# Substitutions in a minibinder against a Streptomyces M60 family metallopeptidase

The target was an M60 family metallopeptidase from an unclassified Streptomyces, possibly just one domain of it: MHQQFAYRPAGLTEVSVNIYSLAAQRIFGQTSNLLTVNTTTGLNWFQTALPKLGTPGLSFATSFGAYEKLVSLRQLELAFGTGIWPRLHRLIREENPQSDWQTQDALRWSNFATYTSRISGYDLTDFYVDKWAYPIDADGKAALAALNLPTPPVDPSTLTD

We began with this 91-residue minibinder: MSDKEILEELRKLFVSDDKEKQIKAAKVLIEYFGDKIDEVVELFLEVAEEKFKQGEKYMAEFFSMFAYEYEENPGNKEEILKNFLAALEKR

Computed backbone of the complex, before any changes:
């Protein structure tokens, strides 16, 4: 049985299934679904999501639709390359962080953030917490801080296709 | 020459922009390292990261996606490497 992003937070389930379709679009020269313009607003999904980032009261779970949430993962790919995903899978498999998806989802969020920060070599706290309002709890924020990593030289939350 | 040294030479060939060198490296990889899943995945990821630093976005993604498929489907390793070689040849 194949699991896409085993141990992923529940709120990223629909996002992870789209990573491969977006990659296929790029490999075959097709226009990204993230660049599709909503005819009602005249905006693509980057243009829809980015003005919301860092605003008061923002919640990743409730302030963004699925394609907007997918923008956050695409920004990580733009900053660090798509190799971040197989590196994440290897790291999760090797360290085997035990977390129950029904009762320990906060730990899954924290692990996603700390593992991707370790892989990138940068402290992604601002990206996850301050810009996108990922539900990283106090323990997760402390774990990110303990990594002692530099801030990224380019703010990934500014990146677009 | 140790396995580590051979894999480093393969990495250099894959990082090059030379199709014939990449195809040669793929054939060596398949013949001598095709059953060494962790080594193959790490090699592809190192190449993908180097291509990304060079601004070679298509090839960076190419290597990272084959690394992902190989890690996710270890029972299909021969098929995945055969498809990798075929995809390099079609470039």
């Amino acid at each position: 049985m194949h699991q896409q992003f085993a141990y992923r937070p529940a709120g990223l389930t629909e996002v992870s299934v789209n990573i491969y379709s977006l990659a296929a679009q790029r490999i075959f020269g097709q226009t990204s679904n993230l660049l599709t313009v909503n005819t009602t607003t005249g905006l693509n999904w980057f243009q829809t999501a980015l003005p919301k980032l860092g605003t008061p009261g923002l919640s990743f779970a409730t302030s963004f639709g699925a394609y907007e949430k997918l923008v956050s993962l695409r920004q990580l790919e733009l900053a660090f390359g798509t190799g971040i995903w197989p590196r994440l899978h290897r790291l999760i498999r090797e360290e085997n962080p035990q977390s129950d998806w029904q009762t320990q989802d906060a730990l899954r969020w924290s692990n996603f953030a700390t593992y991707t920060s370790r892989i990138s070599g940068y402290d992604l706290t601002d990206f996850y917490v301050d810009k996108w309002a990922y539900p990283i709890d106090a323990d997760g924020k402390a774990a990110l801080a303990a990594l002692n990593l530099p801030t990224p030289p380019v703010d990934p939350s500014t990146l677009t296709d | 020459m140790s396995d580590k040294e051979i894999l480093e030479e393969l990495r250099k060939l894959f990082v090059s922009d030379d199709k014939e060198k990449q195809i040669k490296a793929a054939k060596v990889l398949i013949e001598y390292f095709g059953d060494k899943i962790d080594e193959v995945v790490e090699l592809f990821l190192e190449v993908a990261e180097e291509k990304f630093k060079q601004g070679e976005k298509y090839m960076a993604e190419f290597f990272s996606m084959f690394a992902y498929e190989y890690e996710e489907n270890p029972g299909n390793k021969e098929e995945i490497l055969k498809n990798f070689l075929a995809a390099l040849e079609k470039r």

The binder's helices 3 and 4 faced a mostly helical site. There the target offered nonpolar surface around Tyr20, Ile27, Phe80 and Pro86, and positive charge at Arg26, Arg87, Arg90 and Arg93. All structures here were computed, and every verdict on binding came from a prediction about the interface, not a measurement. Each step modified the best design so far, the parent.

## 1. V41D

The binder's Val41, in helix 3, rested against the target's Arg90. Variant V41D, scored against the target, showed a predicted loss in affinity. No reliable pose emerged. Aspartate might seem a natural partner for arginine, but this spot probably suited nonpolar contact with the arginine's long stem. Valine stayed.

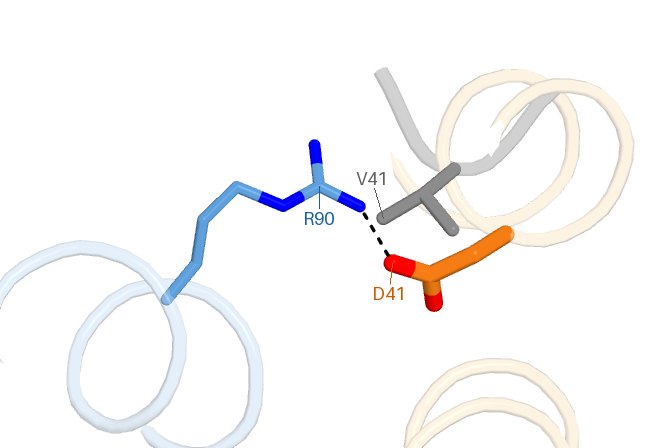
V41D beside target Arg90, with the old side chain gray, the new one orange and target residues blue. Only one of the repeated predictions is pictured each time, with dashes for its possible hydrogen bonds; the description keeps to bonds found in a majority of the models.

## 2. E61D

In helix 4, Glu61 touched the target's Ala23 and Thr82 and formed a salt bridge with Arg26. In the E61D variant, predicted recognition of the target was better. Aspartate gave up Ala23, kept the bridge and hydrogen-bonded to Thr82, so the shorter acid apparently fitted both polar partners. This became the parent.

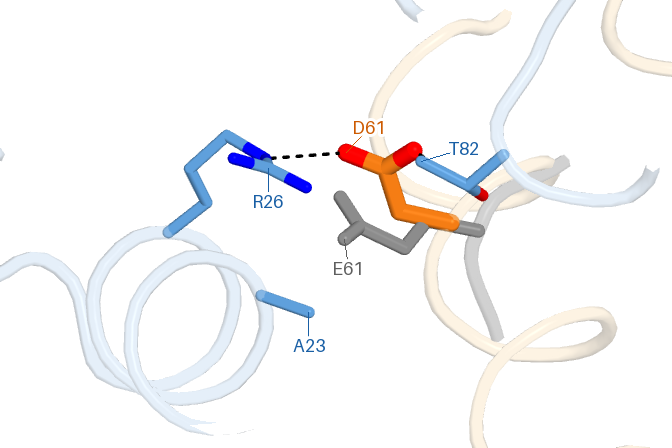
E61D with target Ala23, Arg26 and Thr82.

## 3. F52E, D61E, E69F and Y70L

Phe52, in helix 3, lay against the target's Ala79, Phe80 and Gly81, while Asp61 held Arg26 and Thr82. Glu69 and Tyr70, in helix 4, had no consistent target contact. Following these substitutions, the target was predicted to be bound far worse than by the parent. The pose was uncertain, and this step alone could not assign blame. None was kept.

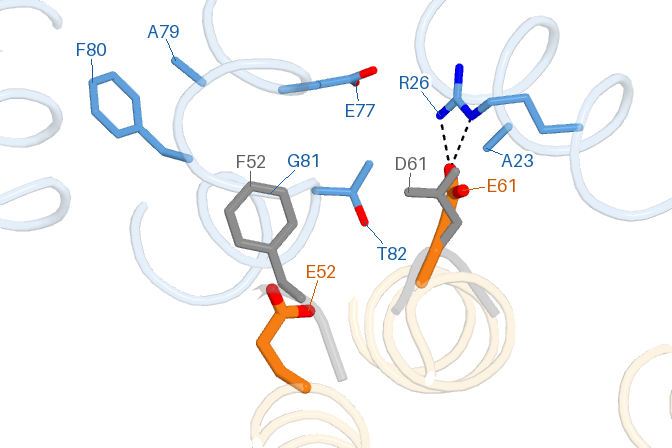
D61E and F52E with target Ala23, Arg26, Glu77 and Ala79 through Thr82.

## 4. F52K

Here only the binder's Phe52 changed, exchanging the ring that covered target Ala79 through Gly81 for lysine. The prediction flagged F52K as probably far looser than the parent. The complex could not be modelled reliably. A flexible, charged chain was presumably a poor cover for this uncharged patch, and it was discarded.

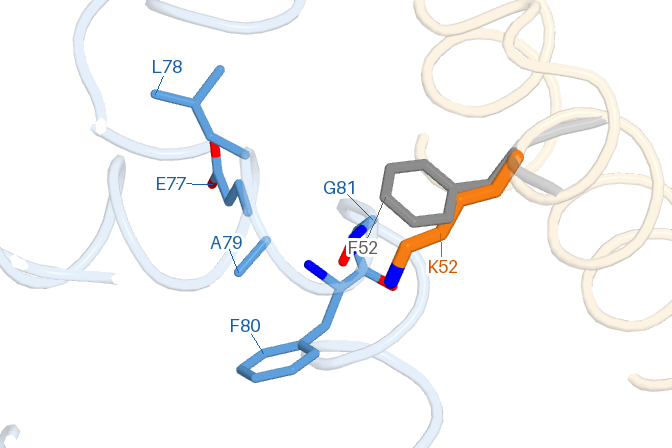
F52K laid onto the parent's pose, with target Glu77 through Gly81.

## 5. F52E

Next the same ring, over the same patch, gave way to an acid. Variant F52E showed a large loss in predicted affinity, again without a dependable pose. Both charges had now fared badly, suggesting that nonpolar coverage was what mattered. This substitution alone could have accounted for step 3. Phe52 remained.

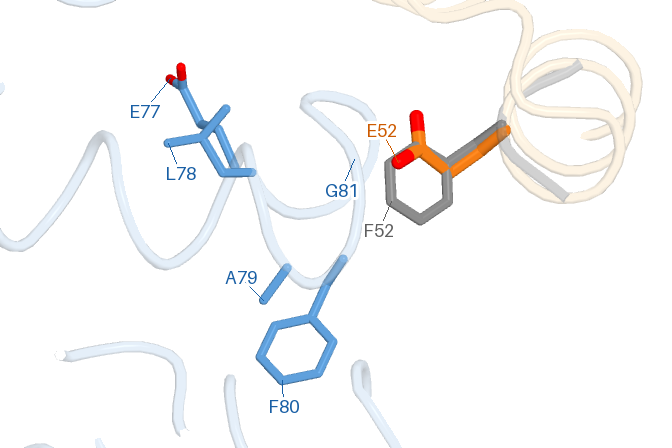
F52E laid onto the parent's pose, with target Glu77 through Gly81.

## 6. Y70I

The binder's Tyr70 sat in helix 4 with no persistent target partner. With Y70I, predicted recognition improved. Isoleucine had no such partner either, but the neighboring Glu71 gained a hydrogen bond to the target's His89. The benefit may have been indirect, through how the helix sat. We carried Ile70 forward.

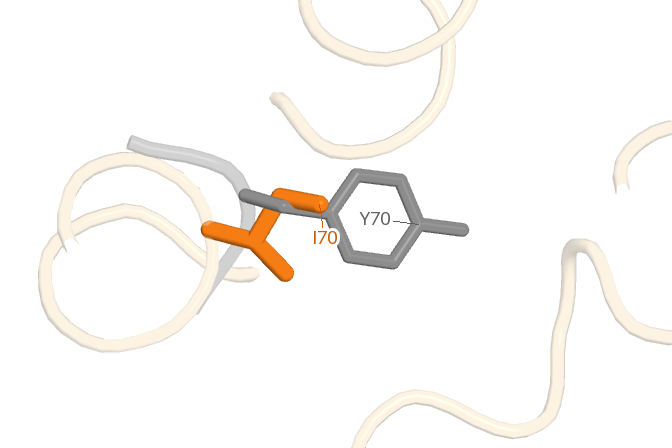
Y70I, with no target residue close enough to draw.

## 7. D38N, E69T, E71K and E72Q

Asp38, in helix 3, and Glu71 both formed salt bridges with target Arg90 and Arg93. Glu71 and Glu72 touched His89, Glu72 also reached Gln3, and Glu69 grazed Tyr20. After these substitutions, the target was expected to be bound far worse, and no trustworthy pose was found. Stripping acids and adding lysine beside arginines plausibly spoiled the charge match, though no single change was isolated. The parent stood.

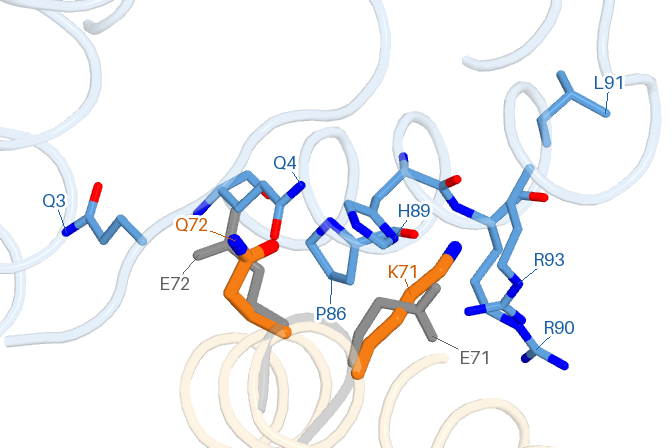
E72Q and E71K laid onto the parent's pose, with target Gln3, Gln4, Pro86, His89, Arg90, Leu91 and Arg93.

## 8. A67K

Ala67, in helix 4, only brushed the target's Pro86. A67K was flagged as probably far looser in predicted binding. With no reliable pose, we could only infer that lysine crowded a tight space or brought positive charge too near target Arg87 and Arg90. Alanine stayed.

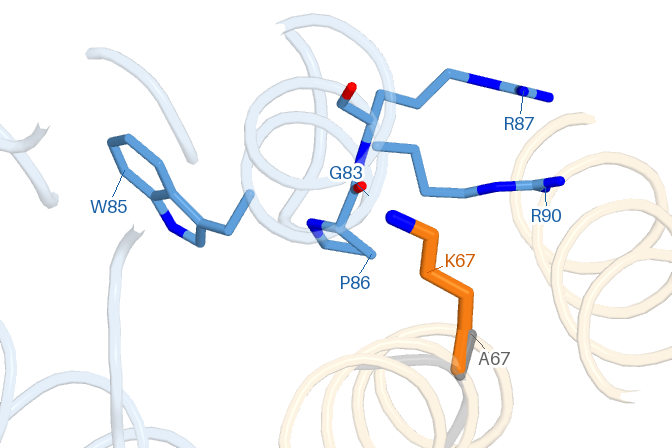
A67K laid onto the parent's pose, with target Gly83, Trp85, Pro86, Arg87 and Arg90.

## 9. S64A

Ser64, in helix 4, leaned on the target's Thr82 and hydrogen-bonded to it. Scored against the target, S64A gave essentially no change in predicted affinity. Alanine kept the packing without the bond, suggesting that the hydroxyl added little. The parent was retained.

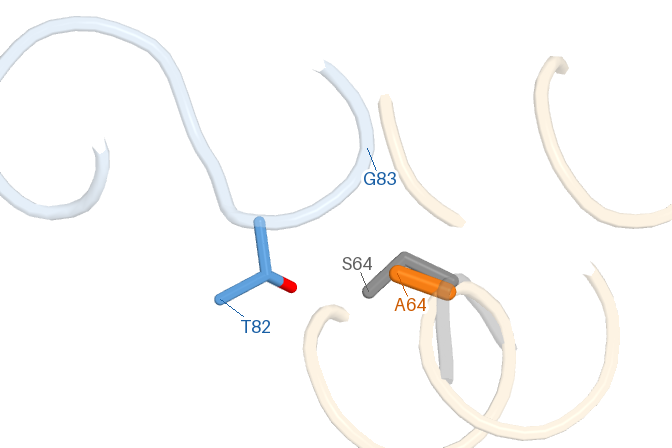
S64A with target Thr82 and Gly83.

## 10. Y68E

Tyr68, in helix 4, nestled against the target's Tyr20, Trp85 and Pro86. In the Y68E variant, predicted recognition was far poorer. Glutamate hydrogen-bonded to Tyr20 and still touched Pro86, but lost Trp85, and the binder's Glu71 lost its bond to His89. A new polar contact apparently could not pay for putting charge among these rings. The substitution was dropped.

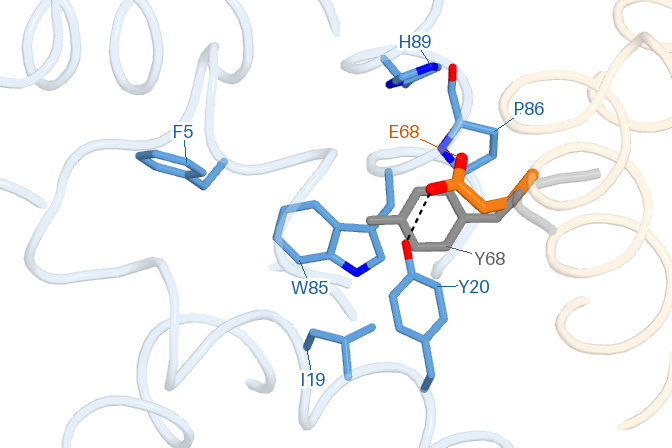
Y68E with target Phe5, Ile19, Tyr20, Trp85, Pro86 and His89.

## 11. E69F

The binder's Glu69 lay at the edge of the interface, just reaching target Tyr20. Following E69F, the target was predicted to be bound worse than by the parent. Phenylalanine did settle against Tyr20, so the contacts did not explain the loss. Glutamate stayed.

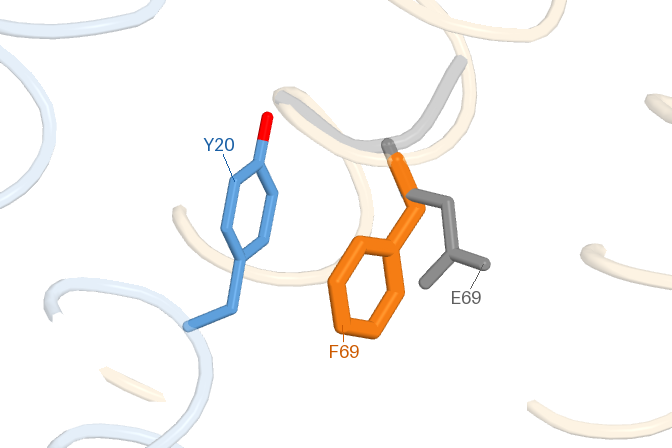
E69F beside target Tyr20.

## 12. E72V

Glu72, in helix 4, touched the target's Gln3 and His89 but made no salt bridge. The prediction flagged E72V as probably tighter than the parent. Valine kept only the His89 contact. A compact nonpolar group may have suited that ring better than an unpaired acid. This became the parent.

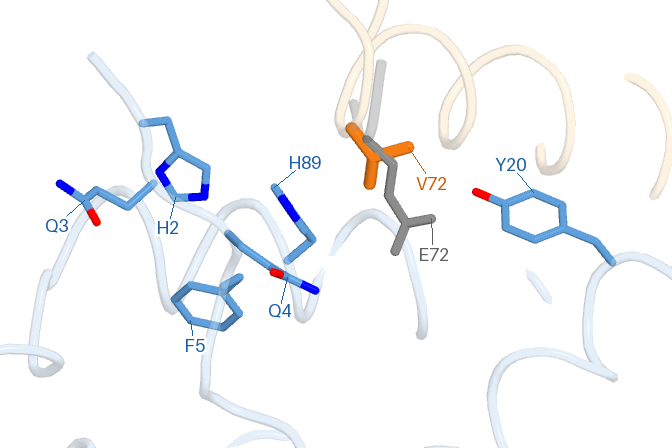
E72V with target His2 through Phe5, Tyr20 and His89.

## 13. F84M

The binder's Phe84, in helix 5, made no lasting contact with the target. Variant F84M showed a drop in predicted affinity. Methionine made none either, so any cause was presumably indirect, perhaps in the binder's own packing. We kept phenylalanine.

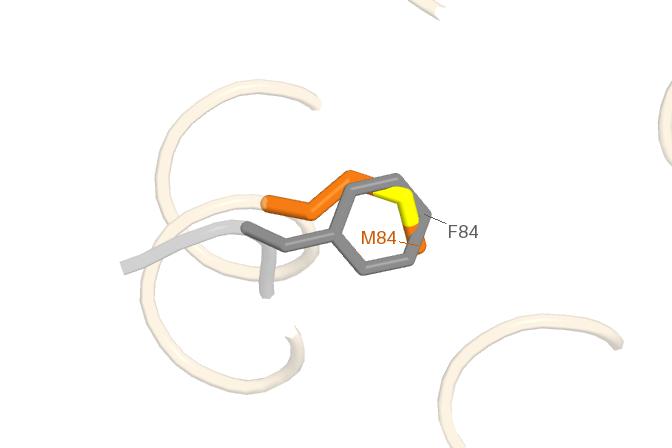
F84M, with no target residue near enough to show.

## 14. E71Q

The binder's Glu71 hydrogen-bonded to target His89 and formed salt bridges with Arg90 and Arg93. With E71Q, predicted recognition was poorer. Glutamine hydrogen-bonded to His89, Arg90 and the Pro86 backbone, but the bridges vanished, as did the contact between binder Val41 and Arg90. With side-chain size nearly unchanged, charge was the likely difference. Glu71 remained.

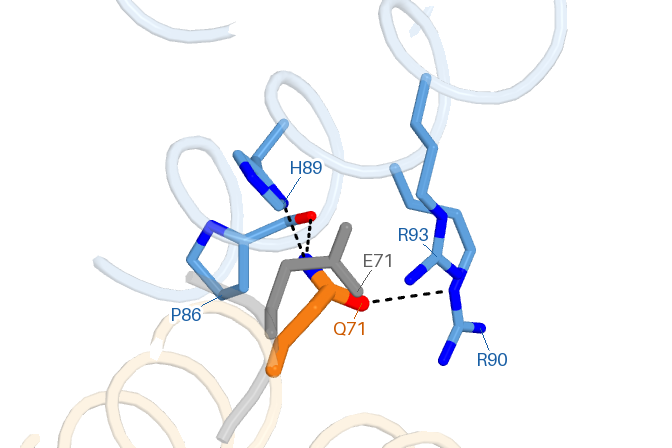
E71Q with target Pro86, His89, Arg90 and Arg93.

## 15. F62V, S64A, M65F and Y68M

All these positions lay in helix 4. Phe62 skimmed the target's Ile27, Ser64 bonded to Thr82, Met65 touched Tyr20, Ala23 and Ile27, and Tyr68 now rested on Trp85 and Pro86. Following these substitutions, the target was predicted to be bound better than by the parent.

Val62 still skimmed Ile27, Ala64 touched Thr82, Phe65 covered Ala23 and Ile27, and Met68 added Phe5 to that position's partners. Elsewhere, binder Tyr58 gained a hydrogen bond to the Ile27 backbone, and Val72 reached Gln4. The nonpolar face may have fitted better, but no one substitution could be credited, and S64A alone had been neutral. All were kept.

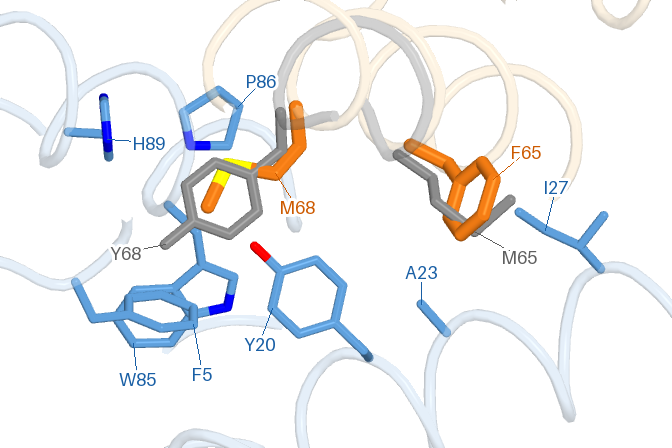
Y68M and M65F with target Phe5, Tyr20, Ala23, Ile27, Trp85, Pro86 and His89.

## What the target wanted

The best design carried E61D, F62V, S64A, M65F, Y68M, Y70I and E72V. It had a confidently modelled interface and far better predicted binding than the start: MSDKEILEELRKLFVSDDKEKQIKAAKVLIEYFGDKIDEVVELFLEVAEEKFKQGEKYMADVFAFFAMEIEVNPGNKEEILKNFLAALEKR

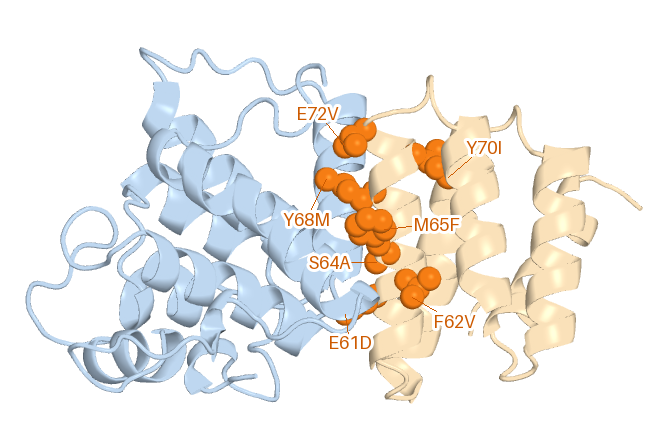
The final complex, with the target pale blue, the binder pale orange and side chains differing from the start as orange spheres.

The predictions favored nonpolar contacts alongside well-placed acids. On the binder, that meant Phe52 over target Ala79 through Gly81, Val41 against Arg90, a large uncharged residue at 68 against Trp85 and Pro86, and valine at 72 beside His89. Phe65 against Ala23 and Ile27 belonged to the best combination, while serine or alanine served at 64. Isoleucine at 70 and phenylalanine at 84 were preferred without steady target contact.

Among the acids, the predictions favored a short one at 61 for target Arg26 and Thr82, and glutamate at 71 for Arg90 and Arg93. The binder's Asp38, Glu42 and Glu49 also paired with arginines, and Leu45 and Tyr58 added packing, though none was tested alone. The changes to avoid were charge of either sign at 52, acids at 41 or 68, lysine at 67, phenylalanine at 69 and neutralizing Glu71.